# Nanobody design against L-rhamnose mutarotase

The target is bacterial L-rhamnose mutarotase: MKRIAEIIRVKKDRLSEYVKLHNNIPDEVLVEIKKANISNYSIFLDKETLFAYFEYTGDDFERDMSRMAKSEIIKIWWRKTDLCQEPFLDRDQGDWWKKLEQVFLWSK

The starting nanobody, numbered sequentially along its chain, is: EVKLVESGGGLVQPGGSLRLSCAASGSIRDLAQIGWYRQTPGKQRDLVADITGDDSTNYGDSVKGRFTISRDNTKNTVYLQMNSLKPEDTAVYYCYGPKQFGLNYWGQGTQVTVSS

Co-folded model of the target and the binder:
């Protein structure tokens, strides 16, 4: 199991749009996320910073994400959310979200 | 699957201009952004420019005012217009494009050499 935490900025003038999108997320998007072996997916907001956490329970993360990316429903969804987001300049090269380091885990 | 292929590199004299192209095999609209990094031997890649789906652009400090990034969705291509080239612009220029969930795609690179 992989535990992933990432941050990205939401554009100030699209913050309400971003929240409304997730209040009305299509069931087909959720089905694709589940098929990609993603669970416990949550997104938190503080000012203009989005904090995402999810768990991956599959055996080939890159393959599962690549398969999800081929879905037309996912492509349409990501085009909407991408337009609301603004990446941090200090993210890893080539990434959209900035990865966070896990500094503590207690799984009891 | 998205493949990115750069073209337009070459040798140019200081003060000259080049136009780089990055062609995508899939739709460039499926990437959160598309842009260019450059790398000189022995150094990390540096951001040159990028453009998002809403045409917002970002430029590295050393190229502001000299380079212009643009997108043509009908040709599925991103362009980098490089003007007033300097010897320090000599590098391999890489096209890149991110997606969600850590997916990202890189081209093979194209050499730009600015020398008299």
């Amino acid at each position: 199991m992989k535990r992933i935490a990432e941050i990205i900025r939401v554009k100030k003038d699209r913050l309400s749009e971003y929240v409304k999108l997730h209040n009305n997320i299509p069931d087909e998007v959720l089905v694709e996320i589940k098929k990609a072996n993603i669970s416990n997916y949550s997104i938190f907001l503080d000012k203009e910073t989005l904090f995402a956490y999810f768990e991956y329970t599959g055996d080939d993360f890159e393959r599962d994400m690549s398969r999800m990316a081929k879905s037309e429903i996912i492509k349409i969804w990501w085009r909407k959310t991408d337009l609301c987001q603004e990446p941090f300049l200090d993210r890893d090269q080539g990434d959209w979200w900035k990865k966070l380091e896990q500094v503590f885990l207690w799984s009891k | 699957e998205v493949k990115l292929v750069e073209s337009g590199g070459g040798l140019v004299q200081p003060g000259g201009s080049l136009r780089l192209s990055c062609a995508a095999s899939g739709s460039i609209r499926d990437l959160a952004q598309i842009g260019w990094y450059r790398q000189t031997p022995g150094k990390q890649r540096d951001l040159v420019a990028d453009i998002t789906g809403d045409d917002s652009t970002n430029y590295g400090d050393s190229v502001k005012g000299r380079f212009t990034i643009s997108r043509d969705n009908t040709k599925n291509t991103v362009y980098l217009q490089m003007n007033s080239l300097k010897p320090e612009d000599t590098a391999v220029y890489y096209c890149y494009g991110p997606k969600q969930f850590g997916l990202n795609y890189w081209g093979q690179g194209t050499q730009v050499t600015v020398s008299s």

All structures, and all verdicts on whether a change strengthens, weakens or maintains binding, are computed rather than measured.

## Step 1: Asp54→Gly and Tyr96→Ser

The calculation strongly disfavors Asp54→Gly in CDR2 with Tyr96→Ser in CDR3, so the starting design remains the reference. There, binder Asp54 forms a salt bridge with target Lys11, and Tyr96 rests against target Gly94. The variant cannot be placed reliably on the target. Removing the charge or the ring could be responsible.

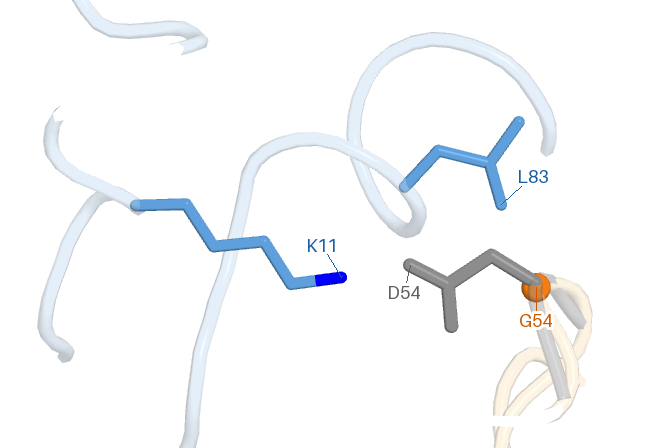
Asp54→Gly near target Lys11 and Leu83, with the variant laid onto the earlier pose and the old side chain in gray, the new in orange and target residues in blue. Only one of the repeated predictions is pictured each time, with dashes for its possible hydrogen bonds; only those that persist from model to model count as bonds in the text.

## Step 2: Asp30→Tyr and Ala32→Arg

Two CDR1 swaps, Asp30→Tyr and Ala32→Arg, are heavily disfavored and dropped. In the reference, Asp30 pairs with the target's Lys75 and Arg79, while Ala32 fits against its Asp82 and Trp96. No dependable binding mode emerges for the variant. Tyrosine cannot make those salt bridges, and arginine may be too long for the alanine's space.

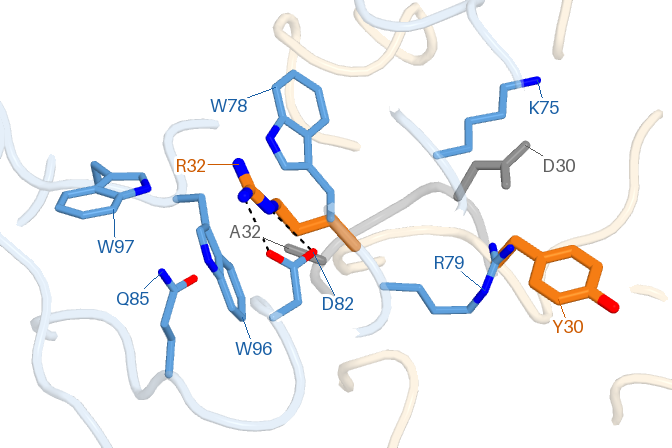
Ala32→Arg and Asp30→Tyr, with target residues including Lys75, Arg79, Asp82 and Trp96.

## Step 3: Arg29→Leu and Lys99→Ala

Arg29→Leu in CDR1 with Lys99→Ala in CDR3 is favored by the calculation and becomes the reference. Binder Arg29 lay against target Arg79, bringing two positive charges together, and leucine keeps the contact without the repulsion. Lys99 leaned on target Trp78. Alanine only grazes Trp78 and Trp96, but binder Leu103 now reaches Trp78. Charge relief and repacking are both plausible contributors.

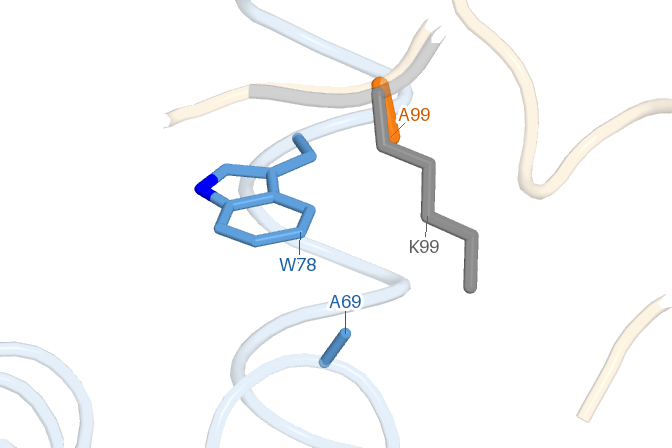
Lys99→Ala with target Ala69 and Trp78.

## Step 4: Ser56→Thr and Pro98→Ala

Ser56→Thr in CDR2 and Pro98→Ala in CDR3 are strongly favored, and both join the new reference. Neither serine nor threonine at 56 touches the target consistently, and Ala98 sits against target Asp95 and Trp96 just as proline did. The contacts therefore do not explain the gain. Removing proline's backbone constraint may let CDR3 settle better, though neither swap is tested alone.

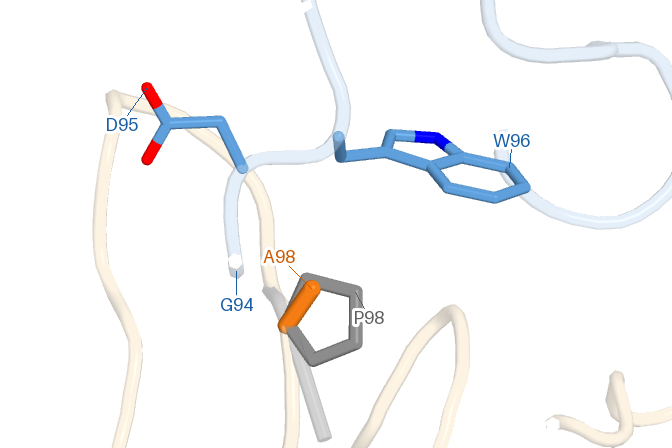
Pro98→Ala beside target Gly94, Asp95 and Trp96.

## Step 5: Leu31→Lys and Phe101→Leu

The calculation disfavors Leu31→Lys in CDR1 combined with Phe101→Leu in CDR3, and the reference stands. Binder residue 31 only brushes target Asp82 either way. Phe101 occupies a hydrophobic pocket lined by target Ile38, Tyr41, Phe54, Met65, Met68 and Trp78. Leucine keeps most of these neighbors but loses Tyr41, suggesting that it fills the pocket less completely than the aromatic ring.

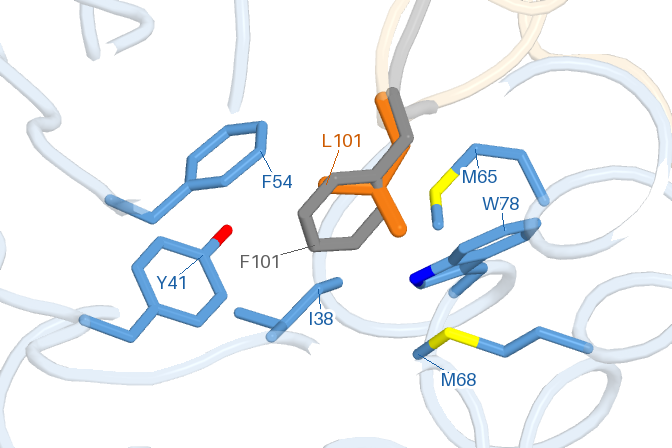
Phe101→Leu among target Ile38, Tyr41, Phe54, Met65, Met68 and Trp78.

## Step 6: Ser27→Tyr and Gly97→Ser

Ser27→Tyr in CDR1 with Gly97→Ser in CDR3 is sharply disfavored, so neither is kept. The original residues lightly touch target Arg79 and Gly94, respectively, and their replacements make no lasting contact. Binder Leu31 gains contact with Arg79, but Asp30 loses its packing and salt bridge with target Lys75, and Ala32 leaves target Asp82. The cost appears indirect, through a shift in how CDR1 meets the target.

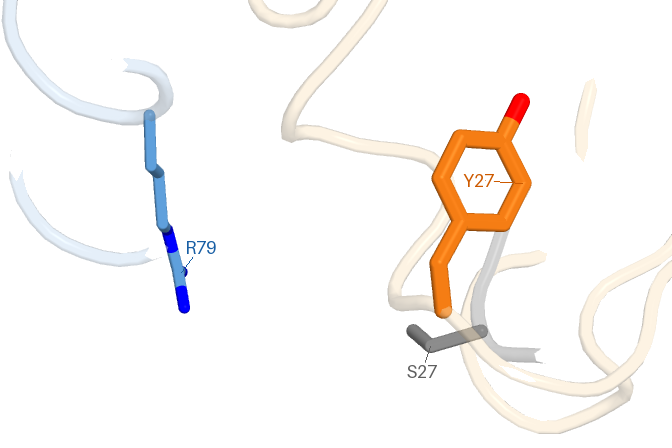
Ser27→Tyr with target Arg79.

## Step 7: Gln100→Pro and Asn104→Ser

The CDR3 swaps Gln100→Pro and Asn104→Ser are roughly neutral in the calculation, leaving the reference in place. Gln100 lies against target Trp78 and hydrogen-bonds to Asp82, Gln85 and Trp97. Proline gives up those bonds but presses against Trp78 and Asp82. Ser104 stays beside target Gly94, trading asparagine's hydrogen bond to Asp95 for one to the Gly94 backbone. The new contacts may offset the old, or the glutamine's bonds may bring little net benefit over bonds to water.

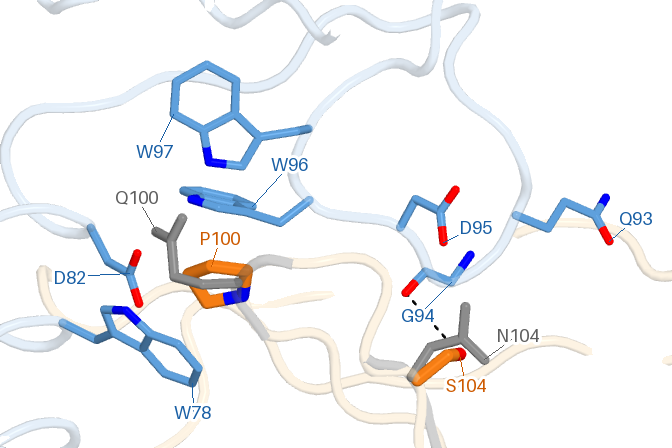
Gln100→Pro and Asn104→Ser, with target residues including Trp78, Asp82, Gly94, Asp95 and Trp97.

## Step 8: Gly97→Asn and Phe101→Thr

Gly97→Asn and Phe101→Thr, both in CDR3, are strongly disfavored and set aside. Asparagine skims target Gly94 much as glycine did. Threonine retains only Met65 and Trp78 of the target's pocket, losing Ile38, Tyr41, Phe54 and Met68. Binder Leu103 also exchanges target Trp78 for Glu62. A small polar side chain probably leaves the pocket underfilled, extending the trend seen with leucine, although Asn97 may add to the cost.

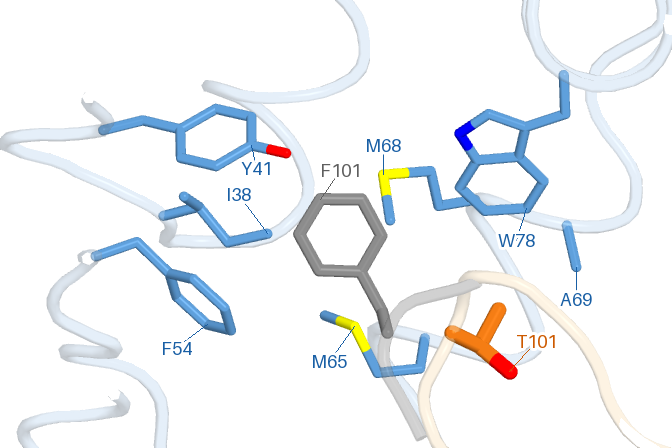
Phe101→Thr with target residues including Ile38, Tyr41, Phe54, Met65, Met68 and Trp78.

## Step 9: Leu29→Tyr and Ala98→Trp

With Leu29→Tyr in CDR1 and Ala98→Trp in CDR3, the design is heavily disfavored, and the reference holds. Tyr29 lies against target Arg79, where Leu29 has a backbone hydrogen bond in the current reference. Trp98 meets target Gly94 instead of Asp95 and Trp96. Two more hydrogen bonds disappear: binder Arg45's backbone bond with target Gln93, and binder Asn104's with target Asp95. The bulky indole likely disrupts the fit along this target loop.

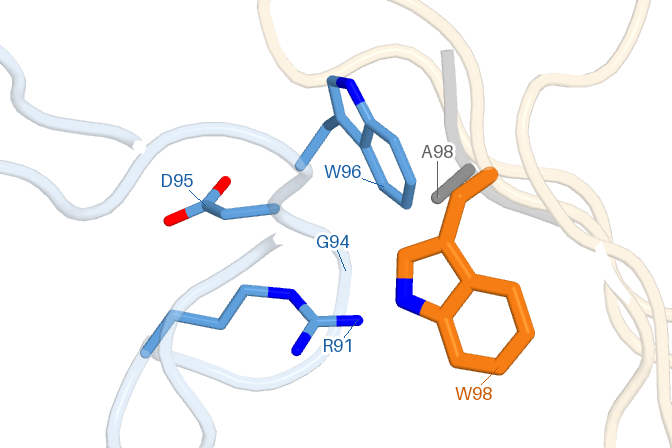
Ala98→Trp with target Arg91, Gly94, Asp95 and Trp96.

## Step 10: Leu31→Phe and Asn104→Ser

The calculation is indifferent to Leu31→Phe in CDR1 plus Asn104→Ser in CDR3, so the reference is retained. Phenylalanine, like leucine, makes only glancing contact with target Asp82. Ser104 again replaces the hydrogen bond to target Asp95 with one to the backbone of Gly94. A second neutral result with serine suggests that either small polar residue can serve here.

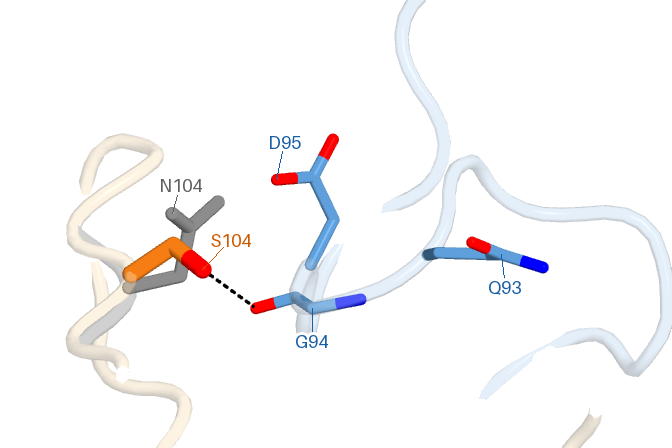
Asn104→Ser beside target Gln93, Gly94 and Asp95.

## Step 11: Asp54→Leu and Asn104→Tyr

Asp54→Leu in CDR2 together with Asn104→Tyr in CDR3 is strongly disfavored and is not adopted. In this reference, Asp54 touches target Leu83 as well as pairing with Lys11. Leucine contacts both but cannot form the salt bridge. Tyr104 remains against target Gly94 and loses the Asp95 hydrogen bond without the replacement that serine finds. Binder Ala98 also parts from Asp95. Nonpolar contact seems a poor substitute for at least one of these polar interactions.

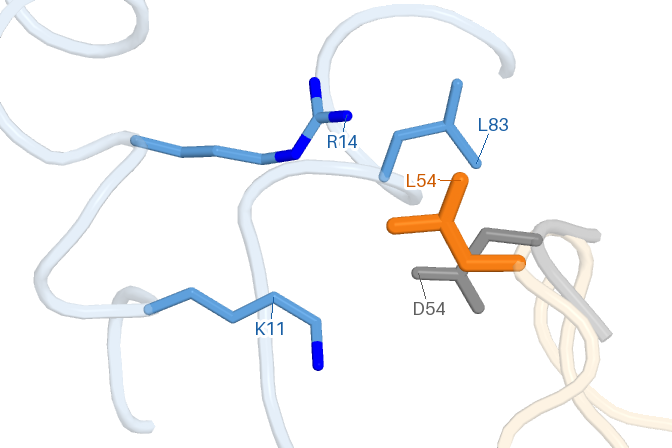
Asp54→Leu with target Lys11, Arg14 and Leu83.

## Step 12: Ala98→Leu and Phe101→Asp

The CDR3 pair Ala98→Leu and Phe101→Asp is severely disfavored by the calculation and discarded. The variant has no trustworthy placement, so only the old contacts offer clues. Leucine adds bulk where alanine fits against target Asp95 and Trp96. Aspartate would bring a charge into the hydrophobic pocket that Phe101 fills, at a high expected cost for shedding its water.

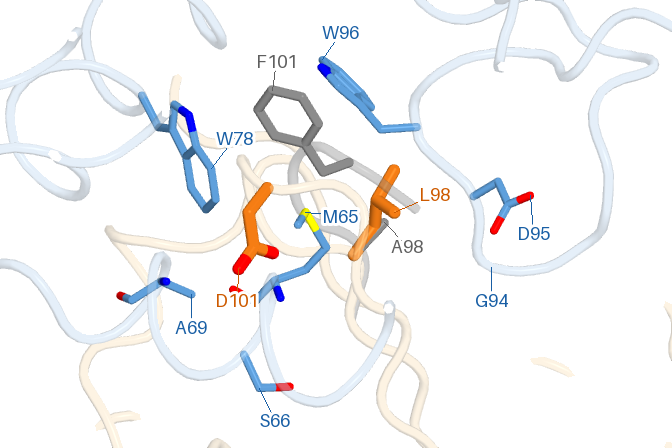
Phe101→Asp and Ala98→Leu, with the variant laid onto the earlier pose near target residues including Met65, Trp78, Asp95 and Trp96.

## Step 13: Tyr96→Phe and Gly97→Ala

Tyr96→Phe and Gly97→Ala in CDR3 come out about even with the reference, which stays. Binder Phe96 covers target Gly94 as tyrosine did, so the hydroxyl appears dispensable. Ala97 keeps glycine's faint contact with the same residue. A methyl group seems acceptable there, whereas the polar serine and asparagine appeared only in disfavored pairs.

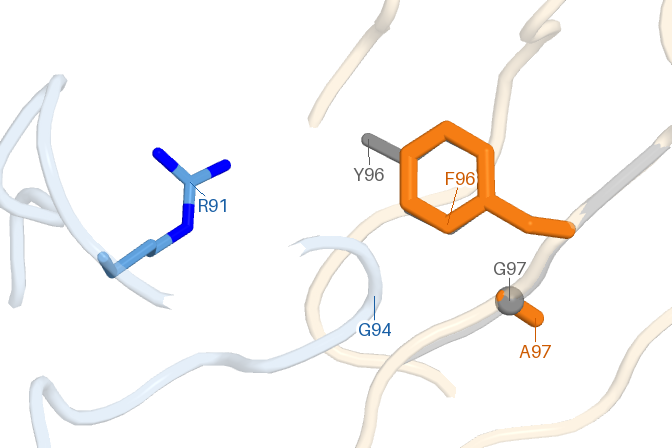
Tyr96→Phe and Gly97→Ala with target Arg91 and Gly94.

## Step 14: Leu29→Ser and Leu31→Phe

Neither favored nor disfavored, the CDR1 swaps Leu29→Ser and Leu31→Phe are not carried forward. Ser29 loses the backbone hydrogen bond to target Arg79 and only grazes it, while Phe31 remains at the fringe of target Asp82. Leucine itself thus seems unnecessary at 29. Any benefit at that position in step 3 more likely came from removing the positive charge.

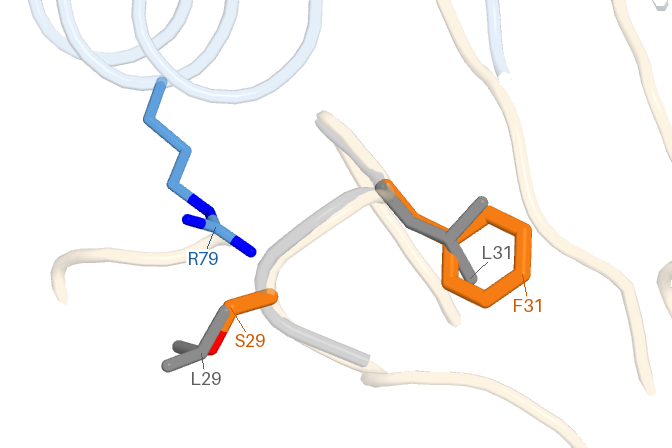
Leu29→Ser and Leu31→Phe with target Arg79.

## Step 15: Ala32→Leu and Tyr105→Ile

The calculation strongly disfavors Ala32→Leu in CDR1 with Tyr105→Ile in CDR3, and the reference is unchanged. Ala32 nestles against target Asp82 and Trp96, whereas Tyr105 has only slight contact with target Ala69. The variant's position on the target is left uncertain, as it was with Arg32. Crowding at 32 would fit both results, though each involves a second swap.

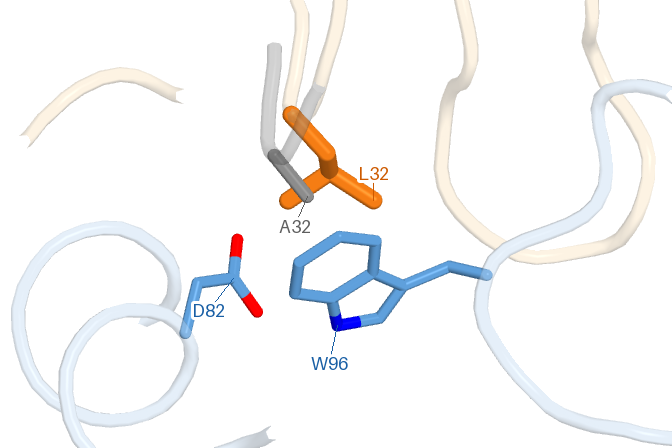
Ala32→Leu beside target Asp82 and Trp96.

## Step 16: Leu31→Phe and Asn58→Gly

Leu31→Phe in CDR1 and Asn58→Gly in CDR2 leave predicted binding essentially level, and neither is adopted. Phe31 once more just skirts target Asp82. Glycine gives up Asn58's marginal contact with target Leu89. Both positions appear to contribute little to the interface.

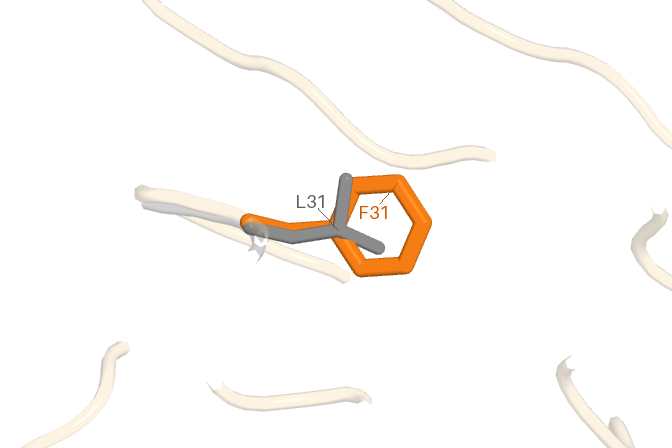
Leu31→Phe, with no target residue close enough to be drawn.

## The resulting design

The best design is the reference from step 4, carrying Arg29→Leu, Ser56→Thr, Pro98→Ala and Lys99→Ala. It is strongly favored over the start, and its interface is predicted with confidence.

Its sequence is: EVKLVESGGGLVQPGGSLRLSCAASGSILDLAQIGWYRQTPGKQRDLVADITGDDTTNYGDSVKGRFTISRDNTKNTVYLQMNSLKPEDTAVYYCYGAAQFGLNYWGQGTQVTVSS

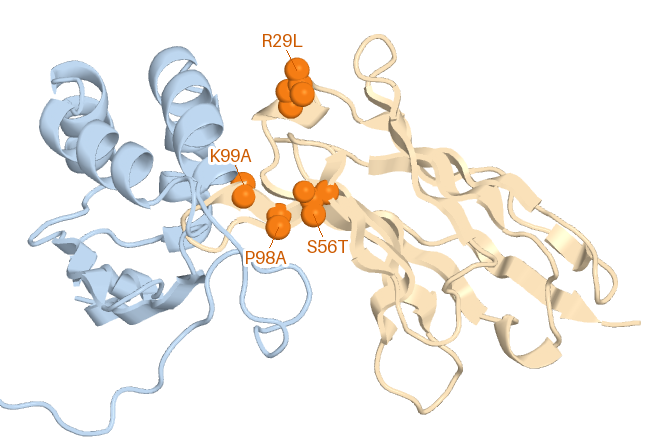
The whole final complex, with the target in pale blue, the binder in pale orange and side chains that differ from the start as orange spheres.

## What this target wants from a binder

The predictions favor a large hydrophobic side chain at binder position 101, in the pocket formed by target Ile38, Tyr41, Phe54, Met65, Met68 and Trp78. Phenylalanine does best among those tried, with Leu103 alongside it against target Met65, Ser66 and Trp78. They also favor keeping binder Asp30 opposite target Lys75 and Arg79, and binder Asp54 opposite target Lys11.

Around the target loop from Gln93 to Trp96, the favored pattern is alanine at binder positions 32 and 98, an aromatic ring at 96, glycine or alanine at 97, and a small hydrogen-bonding residue at 104. Binder Gln33, Tyr37, Arg45, Thr52 and Trp106 also contact this region but are untested. Positions 31, 58 and 100 tolerate some change.

Since every swap comes with a partner, these individual preferences are inferences. Taken together, the predictions argue against bulk at 32, 98 or 104, smaller or polar residues at 101, loss of either acidic residue, and a positive charge at 29 facing target Arg79.